The target is the Lon-like protease of Paenibacillus pini.

Target sequence: MFSLEILNQIVPGDLTKGYEIAGTGTIDQNGNVGQIGGIRDKIIAAHHGKIDIFFCPADINPGDMNTKDILDEAKKKGYNIRIIPVKTMQEALDFLKALPSKAA

Starting nanobody, numbered sequentially along the chain: QVQLVESGGGLVQAGGSLRLSCAASGSIFGINSMGWYRQAPGKQRDFLAVIWYVGSTYYADSVKGRFTISRDNAKNTAYLQMNSLKVEDTAVYYCAAEDMTPGAEDYWGQGTQVTVSS

In silico complex, binder last:
């Protein structure tokens, strides 16, 4: 459990727009989002937790596999979760600002 | 309704370049991702590249280094720059898009023909 759920702790309620939001990745002091182990288990848990939107580490460096693996798993299982690979926390916040509010 | 319209296809000689465009129109609240696929005669549709609203990209190994995807969020348009084209790149190229709204269906364009001659 050393991979932190980085987005649940810093997302203001107004930015969720009524959606259930989660994410994973390491975070450094500059807000850069890094690779984690067990990404397939994270998206499976998010699906069972009825998460609508899931942020994951982008595959930036050679050998990075989080984006590839999460997309493969979601496709294989037919998950409806919106998966968004991000390089930084700011990118996740930018997406949330653009997100239309969930209908009541 | 969201509609995707591809353009920029055509005939090009091997070694040449083409730039494809995919414009989304209609009742758009936001496009999470836009991607390109292709289908050659007798083959399955192959993934090529995708770009997310936030700017992240992901490429199939077969086109890394030759193809570059980009997008203009204000125009809801994605572009595929294709360089160093080979005869085996001949196919119908399709744009696809994912709505930002969870649960929405994917959108597909009608396709544009790219023919690479030797």
């Amino acid at each position: 459990m050393f991979s932190l759920e980085i987005l649940n702790q810093i997302v203001p309620g107004d930015l969720t727009k009524g959606y259930e939001i989660a994410g994973t990745g390491t975070i450094d002091q500059n807000g850069n989002v890094g690779q984690i182990g067990g990404i397939r288990d994270k998206i499976i848990a998010a699906h069972h937790g009825k998460i609508d939107i899931f942020f994951c580490p982008a595959d930036i460096n050679p050998g990075d596999m989080n984006t590839k693996d999460i997309l493969d798993e979601a496709k294989k299982k037919g998950y409806n979760i919106r998966i968004i690979p991000v390089k930084t926390m700011q990118e996740a916040l930018d997406f949330l600002k653009a997100l239309p509010s969930k209908a009541a | 309704q969201v509609q995707l319209v591809e353009s920029g296809g055509g005939l090009v000689q091997a070694g040449g370049s083409l730039r494809l465009s995919c414009a989304a129109s209609g009742s758009i609240f936001g496009i999470n991702s836009m991607g390109w696929y292709r289908q050659a005669p007798g083959k399955q549709r192959d993934f090529l590249a995708v770009i997310w609203y936030v700017g992240s990209t992901y490429y199939a190994d077969s086109v890394k280094g030759r193809f570059t995807i980009s997008r203009d969020n204000a125009k809801n348009t994605a572009y595929l720059q294709m360089n160093s084209l080979k005869v085996e790149d001949t196919a119908v190229y399709y744009c696809a898009a994912e709505d930002m709204t969870p649960g929405a269906e994917d959108y597909w364009g009608q396709g544009t023909q790219v023919t690479v001659s030797s």

All structures and outcomes here are computed predictions, and none is confirmed by experiment.

## Variant 1: Y58V and G103R

Carrying Y58V and G103R, the modelled complex appears far less stable than with the incumbent, the best design so far (here the starting nanobody). No reliable pose emerges. In CDR2, Y58 rests against the target's helical K68, which valine may be too short to reach. In CDR3, arginine puts a positive charge beside the target's R82, so either replacement could be responsible.

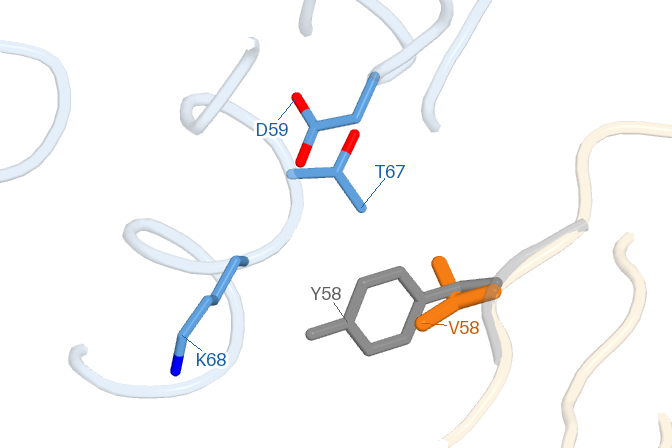
Y58V on the earlier pose near target D59, T67 and K68, with the old side chain gray, the new orange and target residues blue. Each close-up shows one of several predicted models, with close polar atoms joined by dashes; the text goes by what most predictions agree on, which may be fewer bonds.

## Variant 2: S56Y and E98D

The S56Y/E98D variant is predicted to be a much weaker binder than the incumbent and cannot be placed with confidence. S56 in CDR2 lies against target P85 and hydrogen-bonds to its backbone, while E98 in CDR3 forms a salt bridge with target R82. Tyrosine may crowd the first contact, and the shorter aspartate may strain the second.

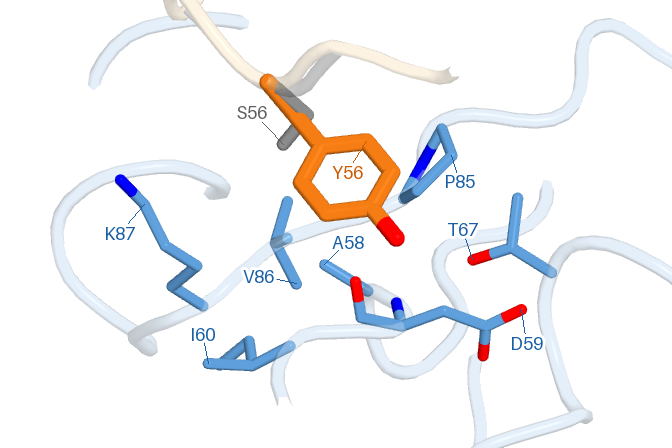
S56Y overlaid on the earlier pose near target A58, P85 and V86.

## Variant 3: Y58W and P102A

The predicted consequence of Y58W and P102A is greatly weakened binding, with no dependable pose. P102 in CDR3 nestles among target Y19, D52, I53 and R82. Alanine offers less surface and less loop rigidity, while tryptophan may fit poorly beside target K68.

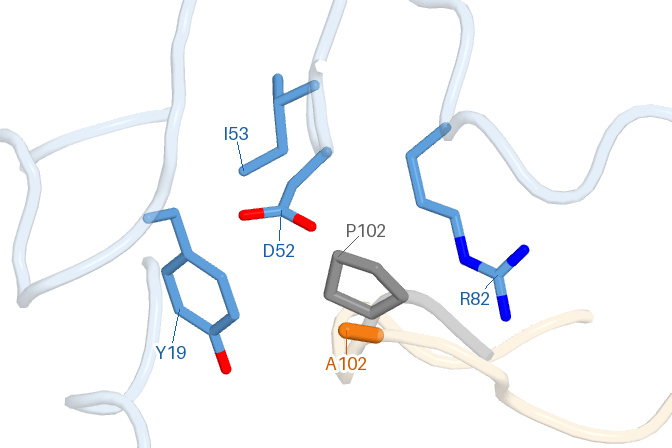
P102A on the earlier pose among target Y19, D52, I53 and R82.

## Variant 4: V54M and Y58H

With V54M and Y58H, the modelled complex appears less stable than the incumbent's. V54 in CDR2 touches target I84, E91 and F95, whereas methionine meets only the acidic E91 and D94. H58 keeps target K68 and adds L71, and binder W52 gains T67. However, binder Y53 loses F95, and S56 loses both its packing and its hydrogen bond at P85, suggesting that CDR2 shifts off its hydrophobic footing.

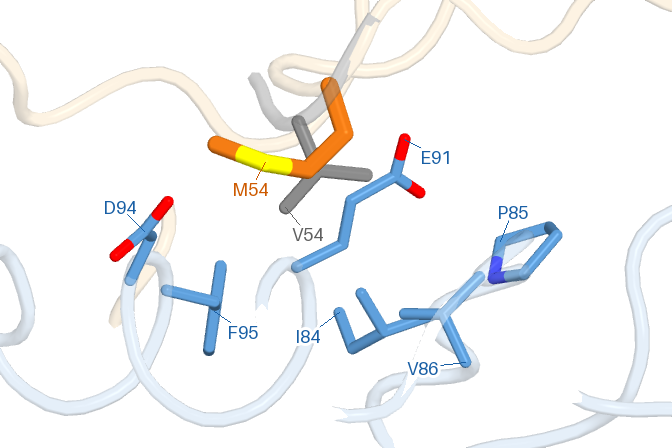
V54M near target I84, E91, D94 and F95.

## Variant 5: Y58G and G103Y

The Y58G/G103Y variant is expected to bind far more weakly than the incumbent, and its pose is unresolved. Glycine removes the ring that covers target K68. Tyrosine adds bulk where G103 only grazes target N80 and R82, and may restrict the turn of CDR3.

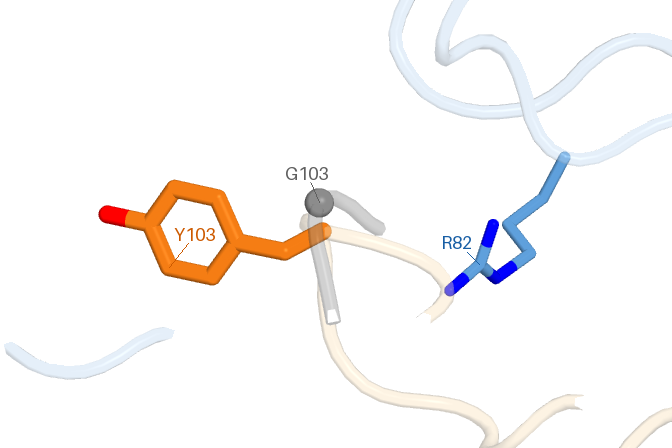
G103Y on the earlier pose beside target R82.

## Variant 6: F29W and Y53T

The computed consequence of F29W and Y53T is sharply weakened binding, without a trustworthy pose. F29 in CDR1 only brushes target P100, but Y53 in CDR2 lies on the target's helical F95 and A98. Losing that aromatic cover is a plausible cause, although the larger tryptophan may contribute.

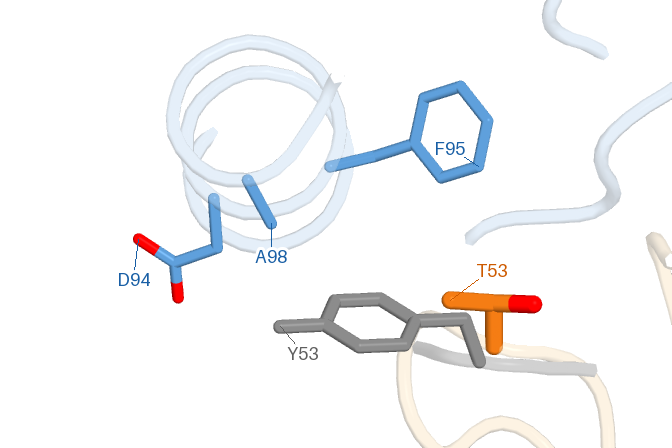
Y53T near target D94, F95 and A98.

## Variant 7: T101S and P102D

Carrying T101S and P102D, the complex is predicted to be far less stable than the incumbent's, and no clear pose forms. T101 in CDR3 hydrogen-bonds to target R82 through its backbone, which serine could also do. Aspartate seems more disruptive, since it removes the proline ring and brings a negative charge near target D52.

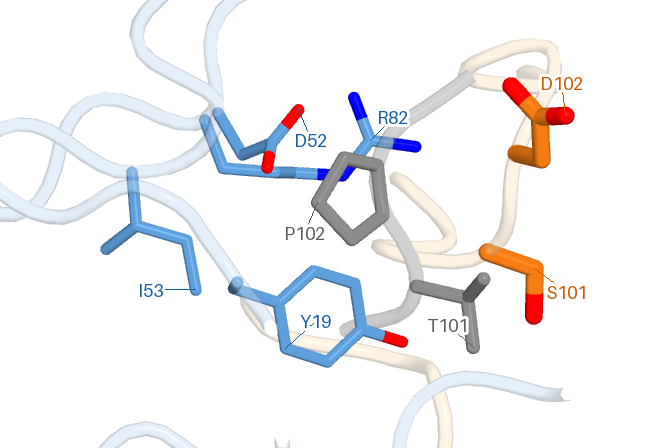
P102D and T101S on the earlier pose near target Y19, D52, I53 and R82.

## Variant 8: Y53F and M100L

The Y53F/M100L variant is predicted to bind more strongly and becomes the incumbent. In CDR3, M100 contacts target F95, A98, L99 and P100. Leucine keeps F95 and L99, reaches I53 and R82, and adds a backbone hydrogen bond to R82, while F53 only skims F95.

Elsewhere, binder Y58 gains target L71, V54 loses E91, and P102 trades Y19 and R82 for N80. Hydrophobic repacking may explain the gain, but neither replacement is tested alone.

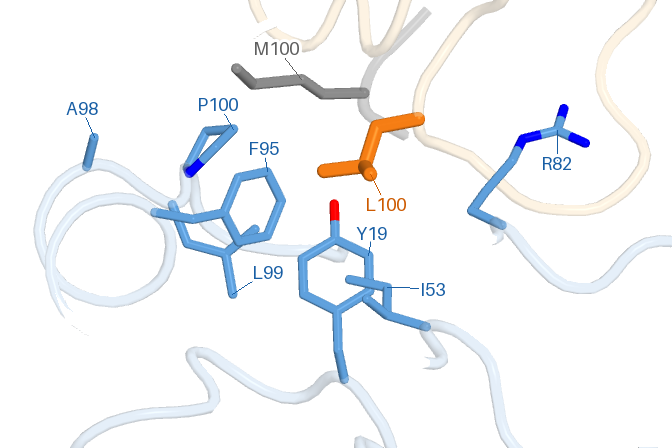
M100L among target I53, R82, F95, A98, L99 and P100.

## Variant 9: F29S and A104K

The predicted consequence of F29S and A104K is strengthened binding, and both are carried forward. F29 has no consistent target contact in the incumbent, and serine just grazes P100. In CDR3, K104 makes only slight contact with target R82, losing the backbone hydrogen bond of A104.

Binder F53 regains target F95 and V54 regains E91, while P102 recovers Y19 but loses D52, and L100 loses I53 and its packing on R82. These mixed changes do not clearly explain the improvement.

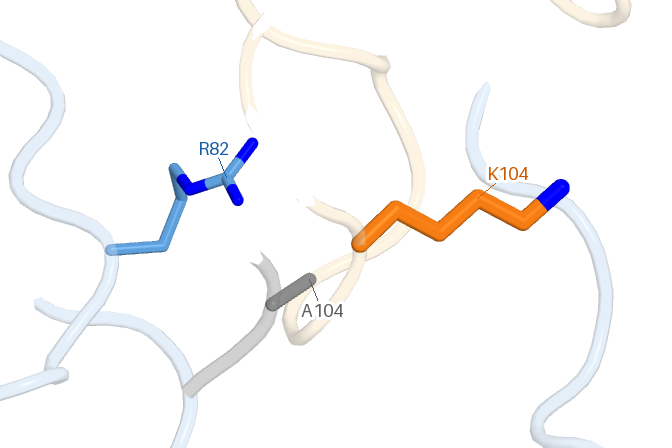
A104K beside target R82.

## Variant 10: G55L and S56D

With G55L and S56D, the modelled complex appears far less stable than the incumbent's and lacks a reliable pose. G55, at the fringe of target K87, may supply flexibility that the CDR2 turn needs. Aspartate lacks the hydroxyl with which S56 can donate a hydrogen bond to the backbone of target P85.

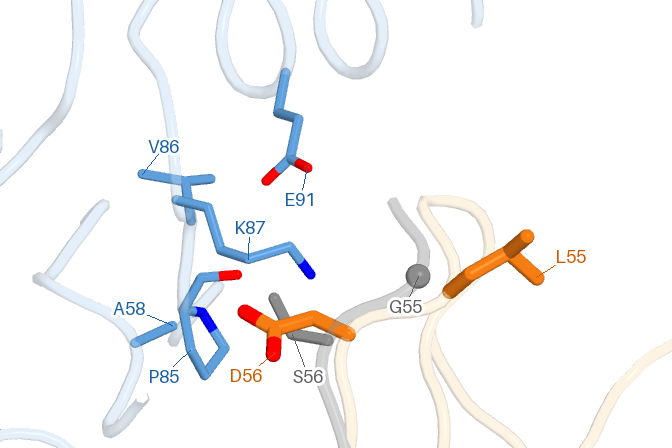
S56D and G55L on the earlier pose near target P85, V86, K87 and E91.

## Variant 11: G55N and T101Y

The G55N/T101Y variant is computed to be a much weaker binder than the incumbent. Like glycine, N55 only brushes target K87. T101 has just marginal contacts in the incumbent, whereas tyrosine rests on target P100 and hydrogen-bonds to the backbone of target K102. These added contacts do not account for the loss, which may reflect strain in either loop.

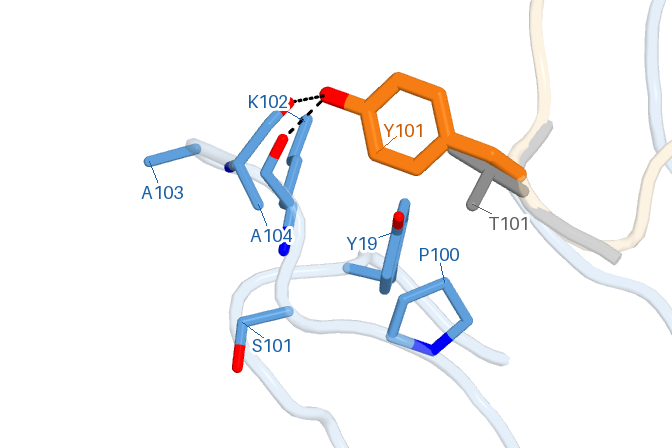
T101Y near target Y19, P100 and K102.

## Variant 12: S29D and F53H

The expected consequence of S29D and F53H is greatly weakened binding, with the pose left uncertain. Histidine is smaller and more polar than F53, so it probably covers target F95 and A98 less well. Aspartate also introduces a charge near target P100, and the two effects cannot be separated.

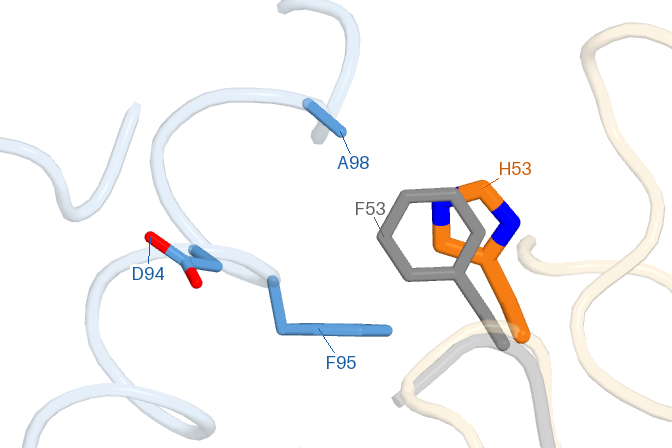
F53H near target D94, F95 and A98.

## Variant 13: L100M and T101I

Carrying L100M and T101I, the modelled complex appears more stable, and this variant becomes the incumbent. The restored methionine keeps leucine's current contacts with target F95, A98 and P100 and adds L99. I101 lies against target P100 and forms a backbone hydrogen bond to R82.

Binder P102 regains target D52 and R82, and binder K104 makes its own backbone hydrogen bond to R82. Together, the replacements seem to seat CDR3 more closely around that arginine.

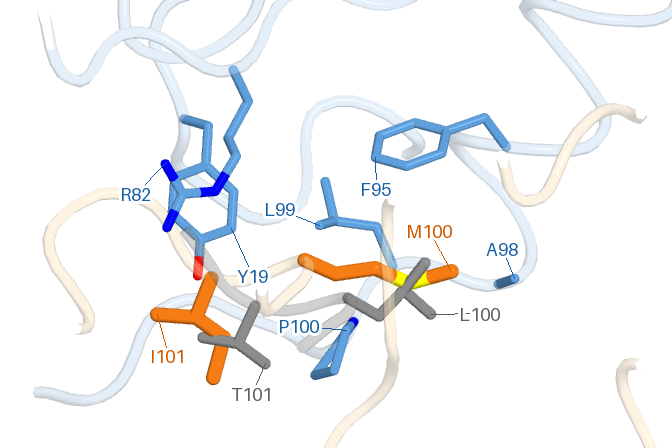
L100M and T101I near target R82, F95, A98, L99 and P100.

## Variant 14: F53Y and E98N

The F53Y/E98N variant is predicted to bind about as strongly as the incumbent, which is retained. Tyrosine covers target F95 and A98 as phenylalanine does. N98 still touches target R82 but loses the salt bridge, and binder W52 gains target I84. The charge pair may therefore be dispensable, unless the other changes offset its loss.

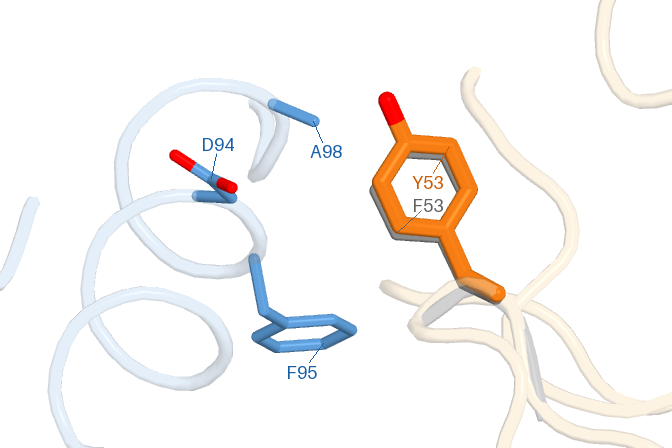
F53Y near target D94, F95 and A98.

## Variant 15: F53L and P102A

The predicted consequence of F53L and P102A is much weaker binding, and no dependable pose is found. Leucine remains hydrophobic but offers no flat ring to target F95 and A98. Alanine again removes the proline that contacts target Y19, D52, I53 and R82. Both P102A variants fare poorly, though each carries a second replacement.

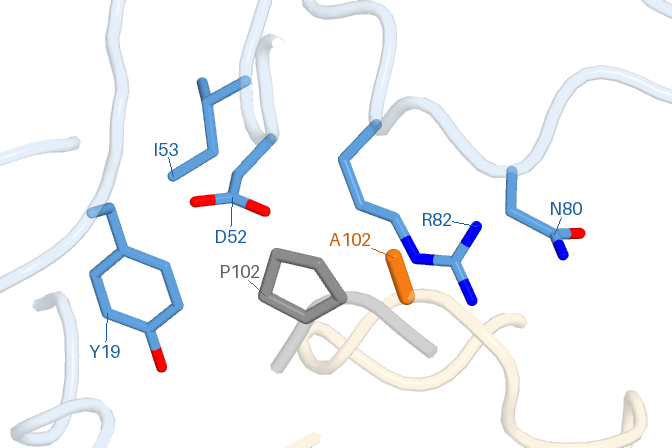
P102A among target Y19, D52, I53, N80 and R82.

## Variant 16: S56H and D99L

With S56H and D99L, the computed complex appears far less stable than the incumbent's. H56 touches target A58 and P85 but lacks serine's hydrogen bond to the P85 backbone. In CDR3, L99 preserves the backbone hydrogen bond from D99 to target R82. The lost bond at position 56 is the visible cost, although leucine could also disturb CDR3.

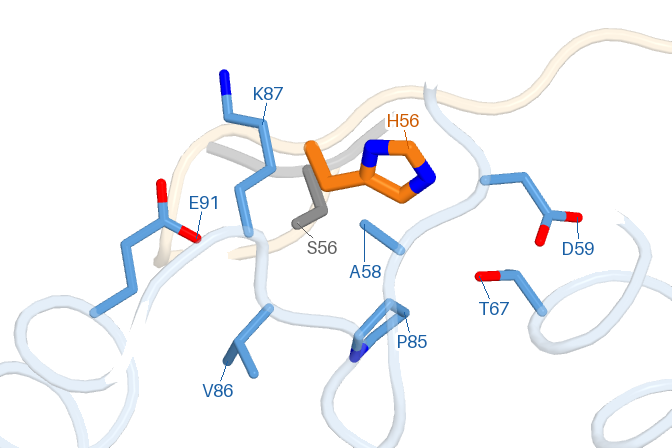
S56H near target A58, P85 and V86.

## Variant 17: V54L and S56W

The V54L/S56W variant is expected to be a far weaker binder than the incumbent and has no settled pose. Leucine lengthens the side chain that fits against target I84, E91 and F95, while tryptophan replaces the small hydroxyl at target P85. Both may crowd CDR2 away from the target's strand.

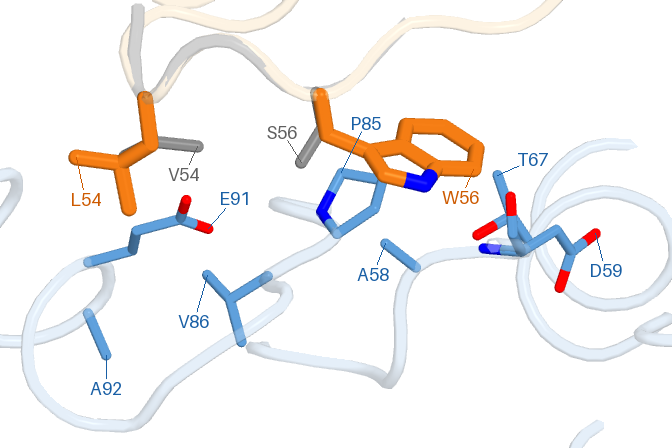
S56W and V54L on the earlier pose near target P85, V86 and E91.

## Variant 18: F53G and Y58D

The modelled consequence of F53G and Y58D is greatly weakened binding. G53 makes no lasting contact, giving up target F95 and A98. Y58 spans target T67, K68 and L71 in the incumbent, but aspartate retains only L71 and forms no salt bridge with K68. Losing aromatic packing on two helices probably explains the decline.

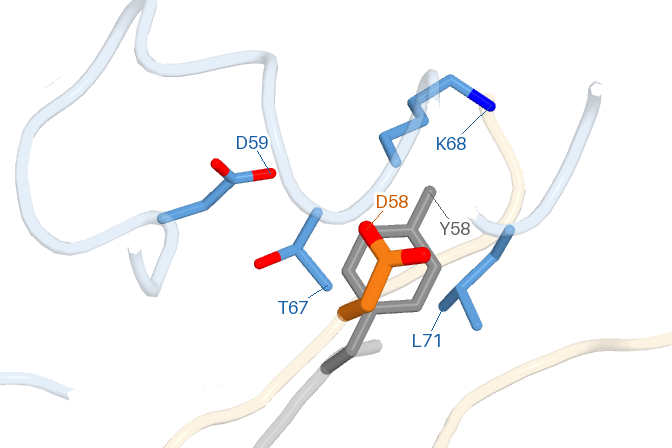
Y58D near target T67, K68 and L71.

## What the predictions favor

The best design overall is variant 13, which differs from the start by F29S, Y53F, T101I and A104K. It is predicted to bind far more strongly than the starting nanobody, with a confidently modelled interface.

Final sequence: QVQLVESGGGLVQAGGSLRLSCAASGSISGINSMGWYRQAPGKQRDFLAVIWFVGSTYYADSVKGRFTISRDNAKNTAYLQMNSLKVEDTAVYYCAAEDMIPGKEDYWGQGTQVTVSS

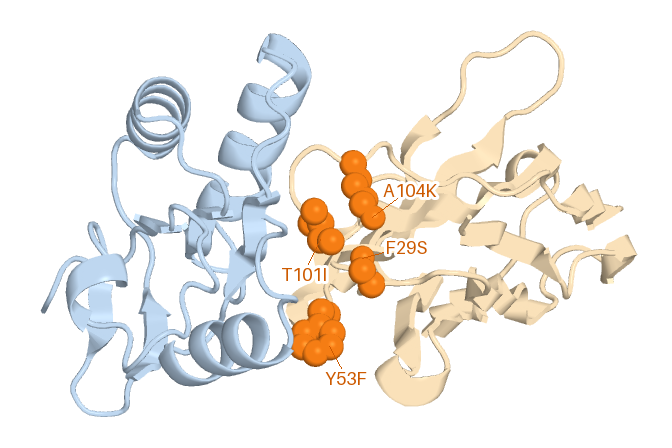
The final complex, with the target pale blue, the binder pale orange and the changed side chains as orange spheres.

Because every variant pairs two replacements, preferences at single positions are inferences. In CDR2, the predictions favor phenylalanine or tyrosine at 53 over target F95 and A98, a compact valine at 54, glycine at 55, serine at 56 for the backbone of target P85, and tyrosine at 58 along target T67, K68 and L71. W52, never replaced, lies on target L71 and P85 and hydrogen-bonds to the I83 backbone. N32 in CDR1, also unchanged, adds contact with target F95.

In CDR3, they favor methionine at 100, with leucine also tolerated, and isoleucine at 101 against the target's hydrophobic patch from F95 to P100. Proline at 102 suits the site formed by target Y19, D52, I53 and R82. The backbones of binder residues 99, 101 and 104 hydrogen-bond to target R82, while the salt bridge from E98 appears less essential.

The predictions argue against bulk or charge at binder position 56, longer side chains at 54, large residues at 103, and the loss of P102, G55, Y58 or the six-membered aromatic ring at 53.